Target, a HEAT repeat domain-containing protein from Cyanophyceae: MAETKYYQQDIDWHQLIDQEKAMHATRQNFLNCQSRVDLIRKALQNPGERVTALQILNYLTLKERQSLFDELIKLASVGNSDIELVRSAILSFDKIWLLDNIENHTESLLENGTDEEYRRLLELYIQIDDGLTQRLVMKALQQSDIQIQEAGEDFENYLKTNQ

Starting binder, a nanobody (VHH): QVQLVESGGGLVQTGGSLRLSCAASGRTSNIYYIGWFRQAPGKEREFVSSIDVSSGSTFYANSVKGRFTISRDNAKNTVYLQMNSLKAEDTAVYYCAAHVFPGLSPTEIKFYIYWGQGTQVTVSS

Predicted starting complex, target first:
Amino acid sequence: MAETKYYQQDIDWHQLIDQEKAMHATRQNFLNCQSRVDLIRKALQNPGERVTALQILNYLTLKERQSLFDELIKLASVGNSDIELVRSAILSFDKIWLLDNIENHTESLLENGTDEEYRRLLELYIQIDDGLTQRLVMKALQQSDIQIQEAGEDFENYLKTNQ
Amino acid sequence: QVQLVESGGGLVQTGGSLRLSCAASGRTSNIYYIGWFRQAPGKEREFVSSIDVSSGSTFYANSVKGRFTISRDNAKNTVYLQMNSLKAEDTAVYYCAAHVFPGLSPTEIKFYIYWGQGTQVTVSS
């Protein structure tokens, strides 16, 4: 009885090991595809495939990950069930590169957006840099939309509270 | 924009109980968590408990688990902290605070940006 229970747990452990080997092999085959970046870009737009696409980013070259940055920013600009994982992928980029590039990728989303885009992107920005955040707060406070102004006020209070 | 008012503090003997209340008013639709923090003399303000205002999920500091219970009344925008089995170490000013950032940690003080004035809890032997 105790031997049988231990033997079954050893089987379960080795099944996990075998599945990891199979997944590794399948992932390596996919990573050899010439169209891998385009396939990942498409998968990021599909909620059923997004988690896998976000996880496989770690295996791409820096240039390939950068070419997907616009898609990651779009996903981080609106509420979705994967937004925490999307933010983790964005925050994994070099901080200097983020500071140099993120505002160019968010500009049109903010121009065409509502308080949702402002709040979601401010939530990302406070995890990157206070100066970056302060610039977006100032932009939000200058908008005529009351809900966008309220987002600016909340994040201004965040910055003041954490001085 | 958001106003928080605590009540229910006071003097109680070791082993006793108190119930704190936090009434939220103003722009409450953007509140994601309401939490309790405390500050003893000479110490930093520390997390005690918080509650997700939509789901009702609760969070507790290890030092109060099993003794304190956070709850809310949806109809009144009011959050309660039931404090049982009180110890001298629980003596502090208790603050209610509001967290307006979905997806950010419900236990991190830096995300609580609206604060009440505090209510004193004193546990005497």
């Amino acid at each position: 009885m105790a031997e049988t229970k231990y033997y079954q747990q050893d089987i379960d452990w080795h099944q996990l090991i075998d599945q990891e080997k199979a997944m590794h092999a399948t992932r390596q085959n996919f990573l050899n595809c010439q169209s891998r970046v385009d396939l990942i870009r498409k998968a990021l737009q599909n909620p059923g495939e997004r988690v896998t696409a976000l996880q496989i980013l770690n295996y791409l070259t820096l240039k390939e990950r950068q070419s997907l940055f616009d898609e990651l920013i779009k996903l981080a600009s609106v509420g979705n069930s994967d937004i925490e994982l999307v933010r983790s992928a964005i925050l994994s980029f070099d901080k200097i590169w983020l500071l140099d590039n993120i505002e160019n990728h968010t500009e049109s989303l903010l121009e065409n957006g509502t308080d949702e885009e402002y709040r979601r992107l401010l939530e990302l920005y406070i995890q990157i840099d206070d100066g970056l955040t302060q610039r977006l707060v100032m932009k939000a406070l200058q908008q005529s939309d009351i809900q966008i102004q309220e987002a600016g006020e909340d994040f201004e209070n965040y910055l003041k509270t954490n001085q | 924009q958001v106003q928080l008012v605590e009540s229910g503090g006071g003097l109680v003997q070791t082993g006793g109980s108190l119930r704190l209340s936090c009434a939220a008013s103003g722009r409450t639709s953007n509140i994601y968590y309401i939490g309790w923090f405390r500050q003893a003399p000479g110490k930093e303000r520390e997390f005690v408990s918080s509650i997700d205002v939509s789901s009702g999920s609760t969070f507790y500091a290890n030092s109060v688990k099993g003794r304190f219970t956070i709850s809310r009344d949806n109809a009144k925008n009011t959050v309660y902290l039931q404090m049982n089995s009180l110890k001298a170490e629980d003596t502090a000013v208790y603050y209610c605070a509001a967290h307006v950032f979905p997806g950010l940690s419900p236990t991190e003080i830096k995300f609580y940006i609206y604060w009440g004035q505090g209510t004193q809890v004193t546990v005497s032997s």

The site is mostly helical, covering parts of target segments Ile83–Arg87, Arg119–Gln127 and Glu150–Asn162, plus loop residues Gly79–Ser81. The binder meets it through CDR1 and CDR3. Numbering is sequential along each chain, not by an antibody scheme. All structures and outcomes are computed, and none is experimentally confirmed.

## Step 1

F101S + I113N + Y114K changes CDR3. Phe101 rests against the target's Phe155 and Tyr158, Ile113 contacts Asp154, Asn157 and Tyr158, and Tyr114 hydrogen-bonds to Asp154. Carrying these mutations, the binder is predicted to attach far less firmly, and they are dropped. No reliable binding arrangement emerges. Losing so much nonpolar surface may be responsible, but the individual effects cannot be separated.

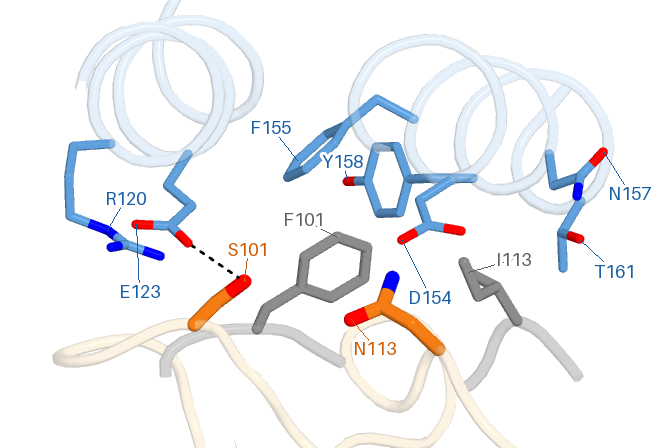
F101S and I113N (old side chains gray, new orange) near target residues (blue) including Asp154, Phe155, Asn157 and Tyr158. These views use one predicted model apiece and draw its polar contacts as dashes; the text follows the consensus of the predictions, so the two can differ.

## Step 2

R27F + F101Y + I113D again alters Phe101 and Ile113, and replaces CDR1's Arg27, which forms salt bridges with the target's Glu150, Glu153 and Asp154. This variant is predicted to be a far weaker binder than the starting design and is discarded. Its placement is uncertain. Removing a positive charge and adding a negative one beside an acidic helix plausibly contributes.

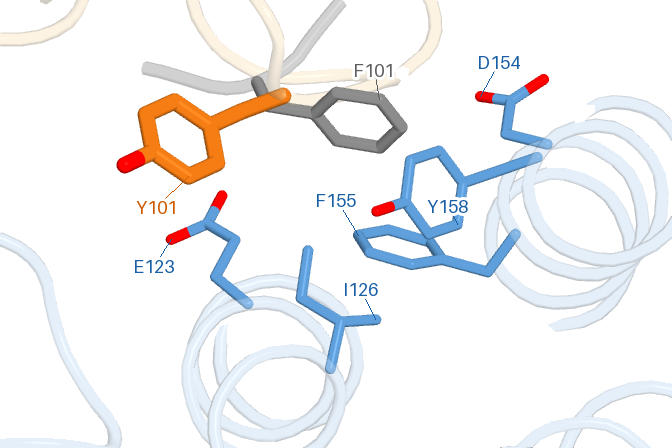
F101Y near the target's Glu123, Phe155 and Tyr158.

## Step 3

Y114R replaces only the CDR3 tyrosine that lies against the target's Asp154 and hydrogen-bonds to it. The mutation greatly hurts predicted binding and is not kept. The complex is too uncertain to assign contacts. Although arginine could pair with aspartate, charge apparently cannot substitute for the ring's shape and hydroxyl.

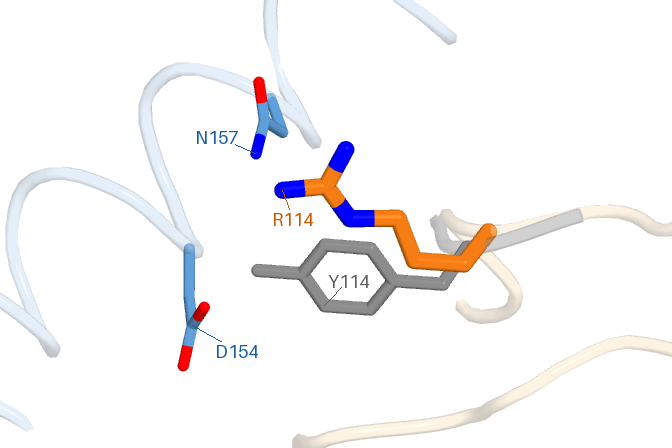
Y114R near the target's Asp154 and Asn157.

## Step 4

F101Y + I113M + Y114H makes milder changes to the CDR3 residues covering the target's Asp154, Phe155, Asn157 and Tyr158. Once they are made, the modelled interaction is severely undermined, so the starting design stands. No dependable orientation is found. The fit may be too exact even for similar side chains, though no single mutation can be blamed.

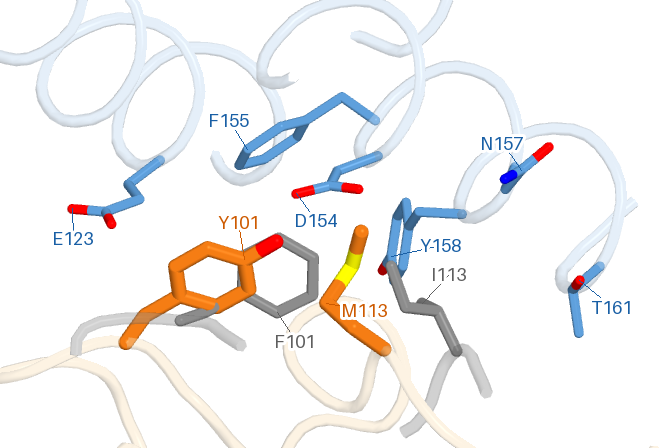
F101Y and I113M near the target's Asp154, Phe155, Asn157 and Tyr158.

## Step 5

I113L swaps the CDR3 isoleucine touching the target's Asp154, Asn157 and Tyr158 for its isomer. This renders the binder far less potent at binding in the prediction, and it is rejected. There is no trustworthy complex to inspect. Since size and hydrophobicity hardly change, isoleucine's branching next to the backbone probably matters, for fit or for loop shape.

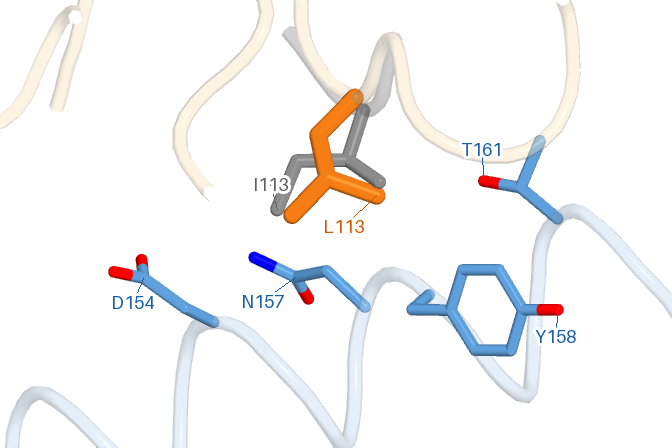
I113L near the target's Asp154, Asn157 and Tyr158.

## Step 6

G103N + L104T + I113L adds changes at CDR3's Gly103, which grazes the target's Glu84, and Leu104, which lightly contacts Arg87, Ile126 and Gln127. With these mutations, the binder is expected to attach far less firmly, and they are set aside. Its position is again unresolved. I113L alone causes a large loss, so little is learned about the other two.

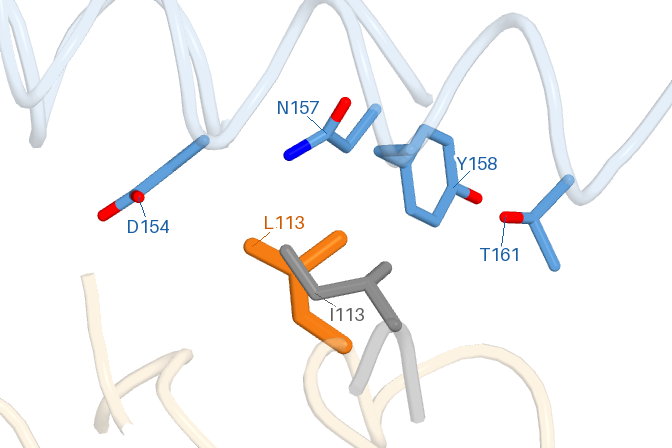
I113L near the target's Asp154, Asn157, Tyr158 and Thr161.

## Step 7

V100T replaces a methyl with a hydroxyl on the CDR3 valine that sits against the target's Asp154. The result is predicted to be a far weaker binder than the starting design and is dropped. No credible contacts are available to explain this. Because the shape is nearly unchanged, the position may need to be nonpolar.

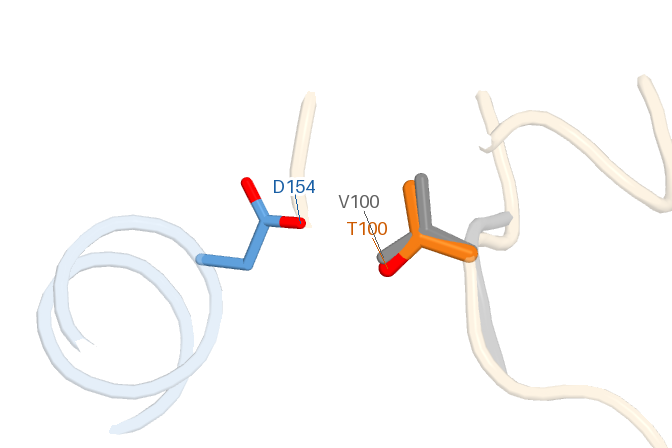
V100T beside the target's Asp154.

## Step 8

G103D puts an acidic side chain on the CDR3 glycine that only brushes the target's Glu84. It greatly helps predicted binding and gives the best design so far.

Asp103 forms a salt bridge with the target's Arg120, contacts Ile83, and makes backbone hydrogen bonds to Arg87 and Glu123. The binder's Asn30, Val100 and Pro102 also gain contacts, while Arg27 loses the target's Glu153 and Ile113 loses Asn157. Anchoring the loop among the target's arginines likely outweighs these losses and the nearby like charge of Glu123.

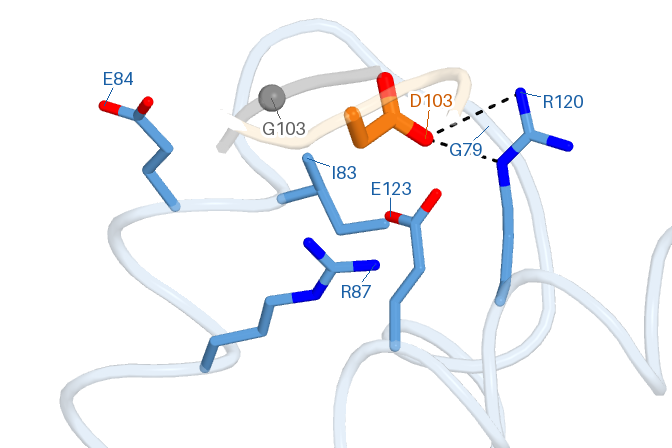
G103D near the target's Ile83, Arg87, Arg120 and Glu123.

## Step 9

P102Y replaces the CDR3 proline that now lies against the target's Arg120 and Glu123. Once it is made, the modelled interaction is strengthened, and this becomes the best design so far.

Tyr102 reaches across the target's Gly79, Ile83 and Arg120 and hydrogen-bonds to the backbone of Asn80. Its own backbone, which now has the amide hydrogen that proline lacks, bonds to Arg87 and Glu123. This wider attachment probably explains the gain. Meanwhile, the binder's Asp103 loses its bond to Arg87 and ends up near the target's acidic Glu84.

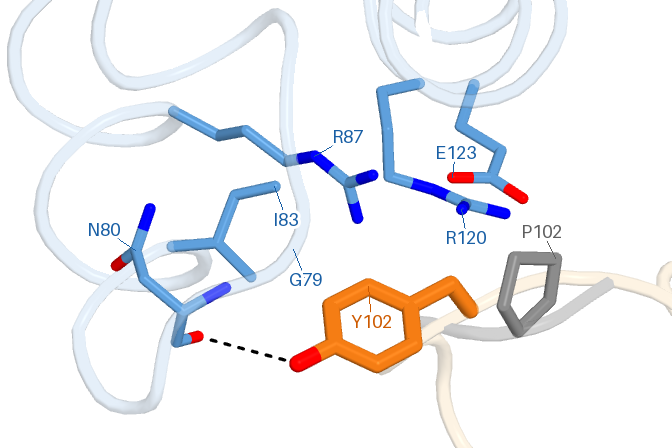
P102Y near the target's Gly79, Asn80, Ile83, Arg87, Arg120 and Glu123.

## Step 10

N30S + Y102E + F111Y alters CDR1's Asn30, which contacts the target's Arg119, the newly placed Tyr102, and CDR3's Phe111, which rests on the target's Ile126 and Tyr158. The combination renders the binder less potent at binding in the model and is not kept.

Glu102 retains the backbone bonds and forms a salt bridge with the target's Arg120, but gives up Gly79, Asn80 and Ile83 and sits near acidic Glu123. The binder's Ser30 makes only light contact, while Tyr111 keeps the same partners. Losing the ring at 102 is a plausible cause, though it is not isolated.

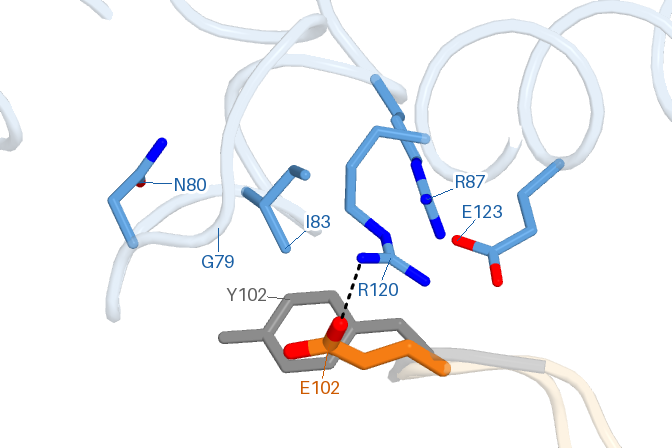
Y102E near the target's Ile83, Arg87, Arg120 and Glu123.

## Step 11

T107V changes a CDR3 threonine with no lasting target contact. Carrying it, the binder is predicted to attach about as firmly as the best design so far, which is retained. Val107 also stays clear of the target, which likely explains the indifference.

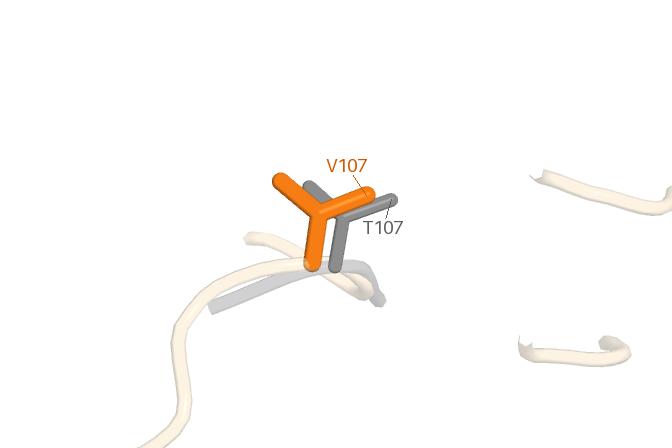
T107V, with no target residue close enough to be drawn.

## Step 12

R27K changes the CDR1 arginine that now pairs with the target's Glu150 and Asp154 and lies near the like-charged Arg119. In predicted binding, the variant is little different from the best design so far, so Arg27 stays. Lys27 keeps the Glu150 salt bridge and loses the one to Asp154, but no longer crowds Arg119. These changes may offset each other.

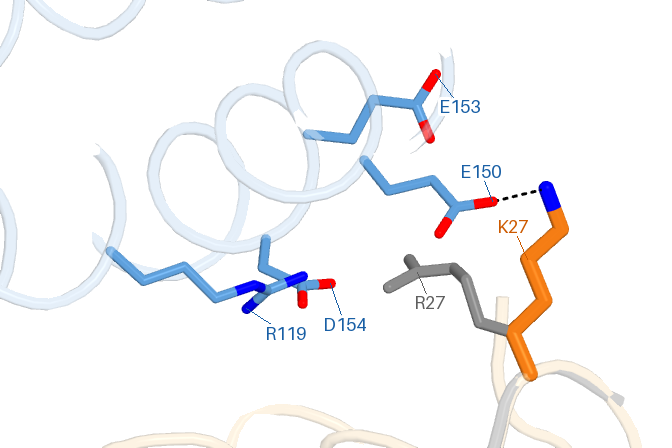
R27K near the target's Arg119, Glu150, Glu153 and Asp154.

## Step 13

F101G removes the CDR3 ring that lies against the target's Glu123, Phe155 and Tyr158. It badly hurts predicted binding and is rejected. Gly101 merely skims Glu123, and the binder's Val100 and Phe111 lose the target's Asp154 and Tyr158, respectively. The ring therefore seems both to fill an aromatic patch and to hold its neighbors in place.

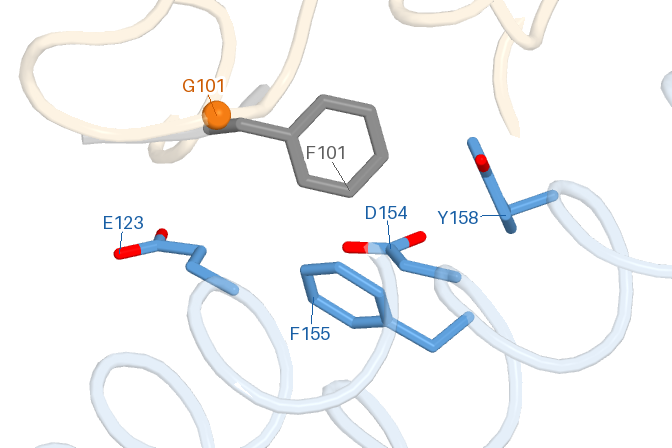
F101G near the target's Glu123, Phe155 and Tyr158.

## Step 14

D103G + I109Q + F111Y changes CDR3. Asp103 now touches the target's Ile83 and lies near Glu84, Ile109 has no persistent contact, and Phe111 rests on the target's Ile126 and Tyr158. Once these mutations are made, the modelled interaction is strengthened, giving a new best design so far.

Gly103 just grazes the target's Glu84 and Arg87, Gln109 stays off the interface, and Tyr111 keeps the same partners. The binder's Leu104 gains contact with the target's Gln127, and Lys110 with Tyr158. Relief of repulsion from Glu84 may help, since Asp103 no longer paired with Arg120 beside Tyr102, but no single mutation can be credited.

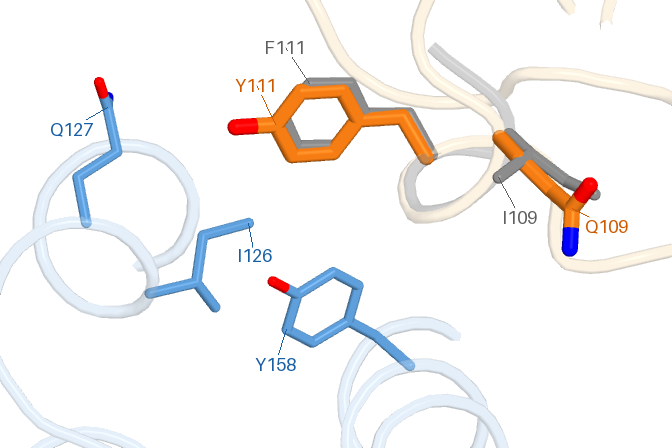
F111Y and I109Q, with the target's Ile126, Gln127 and Tyr158.

## Step 15

L104V shortens the CDR3 leucine that contacts the target's Glu123 and Gln127. It renders the binder neither more nor less potent at binding in the prediction, and Leu104 is retained. Val104 only brushes the target's Glu84, Arg87 and Gln127, while the backbone of the binder's Gly103 gains a hydrogen bond to Arg87. That bond may compensate for the looser fit.

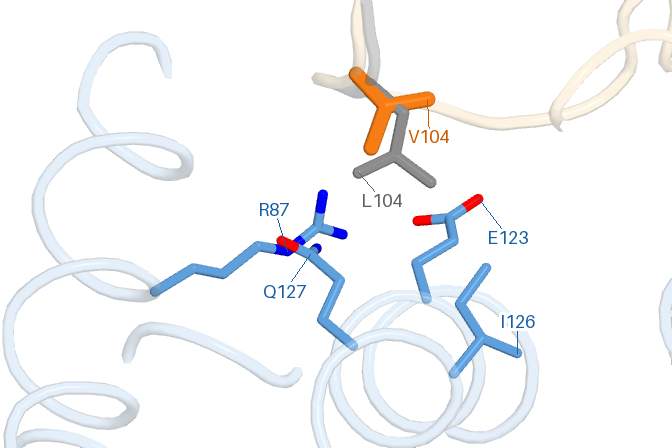
L104V near the target's Arg87, Glu123 and Gln127.

## Step 16

L104R places a long, positive side chain where the same leucine meets the target's Glu123 and Gln127. Carrying it, the binder is expected to attach less firmly, and it is dropped.

Arg104 forms a salt bridge with the target's Glu84 and hydrogen-bonds to Gln127, but approaches the like-charged Arg87. The binder's Tyr32 gains a hydrogen bond to the target's Arg120, while Lys110 loses contact with Tyr158 and Tyr111 with Ile126. Repulsion and disturbed packing probably outweigh the new polar bonds.

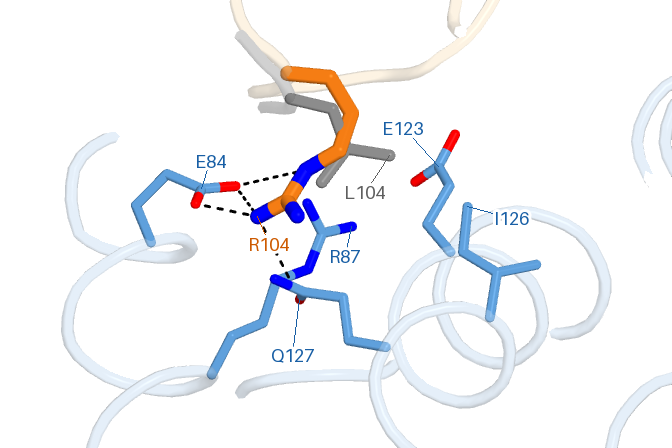
L104R near the target's Glu84, Arg87 and Gln127.

## The final design

The best design overall comes from step 14 and differs from the start by P102Y + I109Q + F111Y, with position 103 back to glycine. It has a confidently modelled interface and is predicted to bind far better than the starting nanobody.

Final sequence: QVQLVESGGGLVQTGGSLRLSCAASGRTSNIYYIGWFRQAPGKEREFVSSIDVSSGSTFYANSVKGRFTISRDNAKNTVYLQMNSLKAEDTAVYYCAAHVFYGLSPTEQKYYIYWGQGTQVTVSS

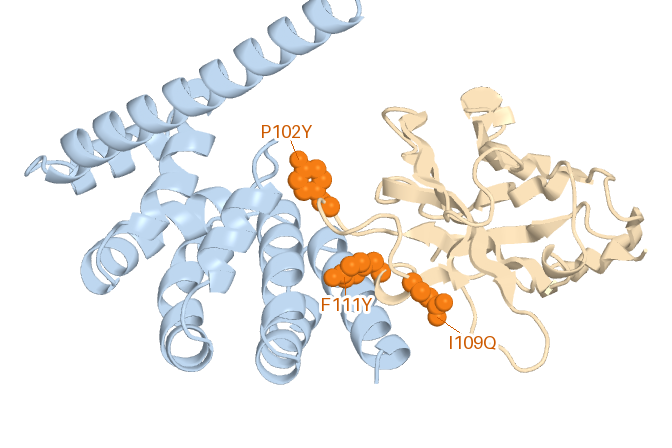
The final complex, with the target pale blue, the binder pale orange and side chains that differ from the start as orange spheres.

## What the predictions favor

The predictions favor a closely fitted CDR3 over the target's Asp154–Tyr158 stretch: nonpolar Val100, aromatic Phe101, β-branched Ile113 and hydrogen-bonding Tyr114. Every variant altering these positions fares far worse, even with changes as small as V100T or I113L. Tyrosine at binder position 102 extends the interface to the target's Gly79, Asn80 and Ile83, and an aromatic ring at 111 covers Ile126 and Tyr158.

Arginine or lysine at binder position 27 suits the target's Glu150, leucine or valine serves at 104, and 107 accepts threonine or valine. Aspartate at 103 is favored beside Pro102, where it reaches the target's Arg120, but is dispensable in the best Tyr102 design. Elsewhere, added charges call for caution. Acidic and basic residues lie close together on this target, and the variants with Glu102 or Arg104 each gain a salt bridge yet meet a like charge, lose packing and are predicted to bind less well.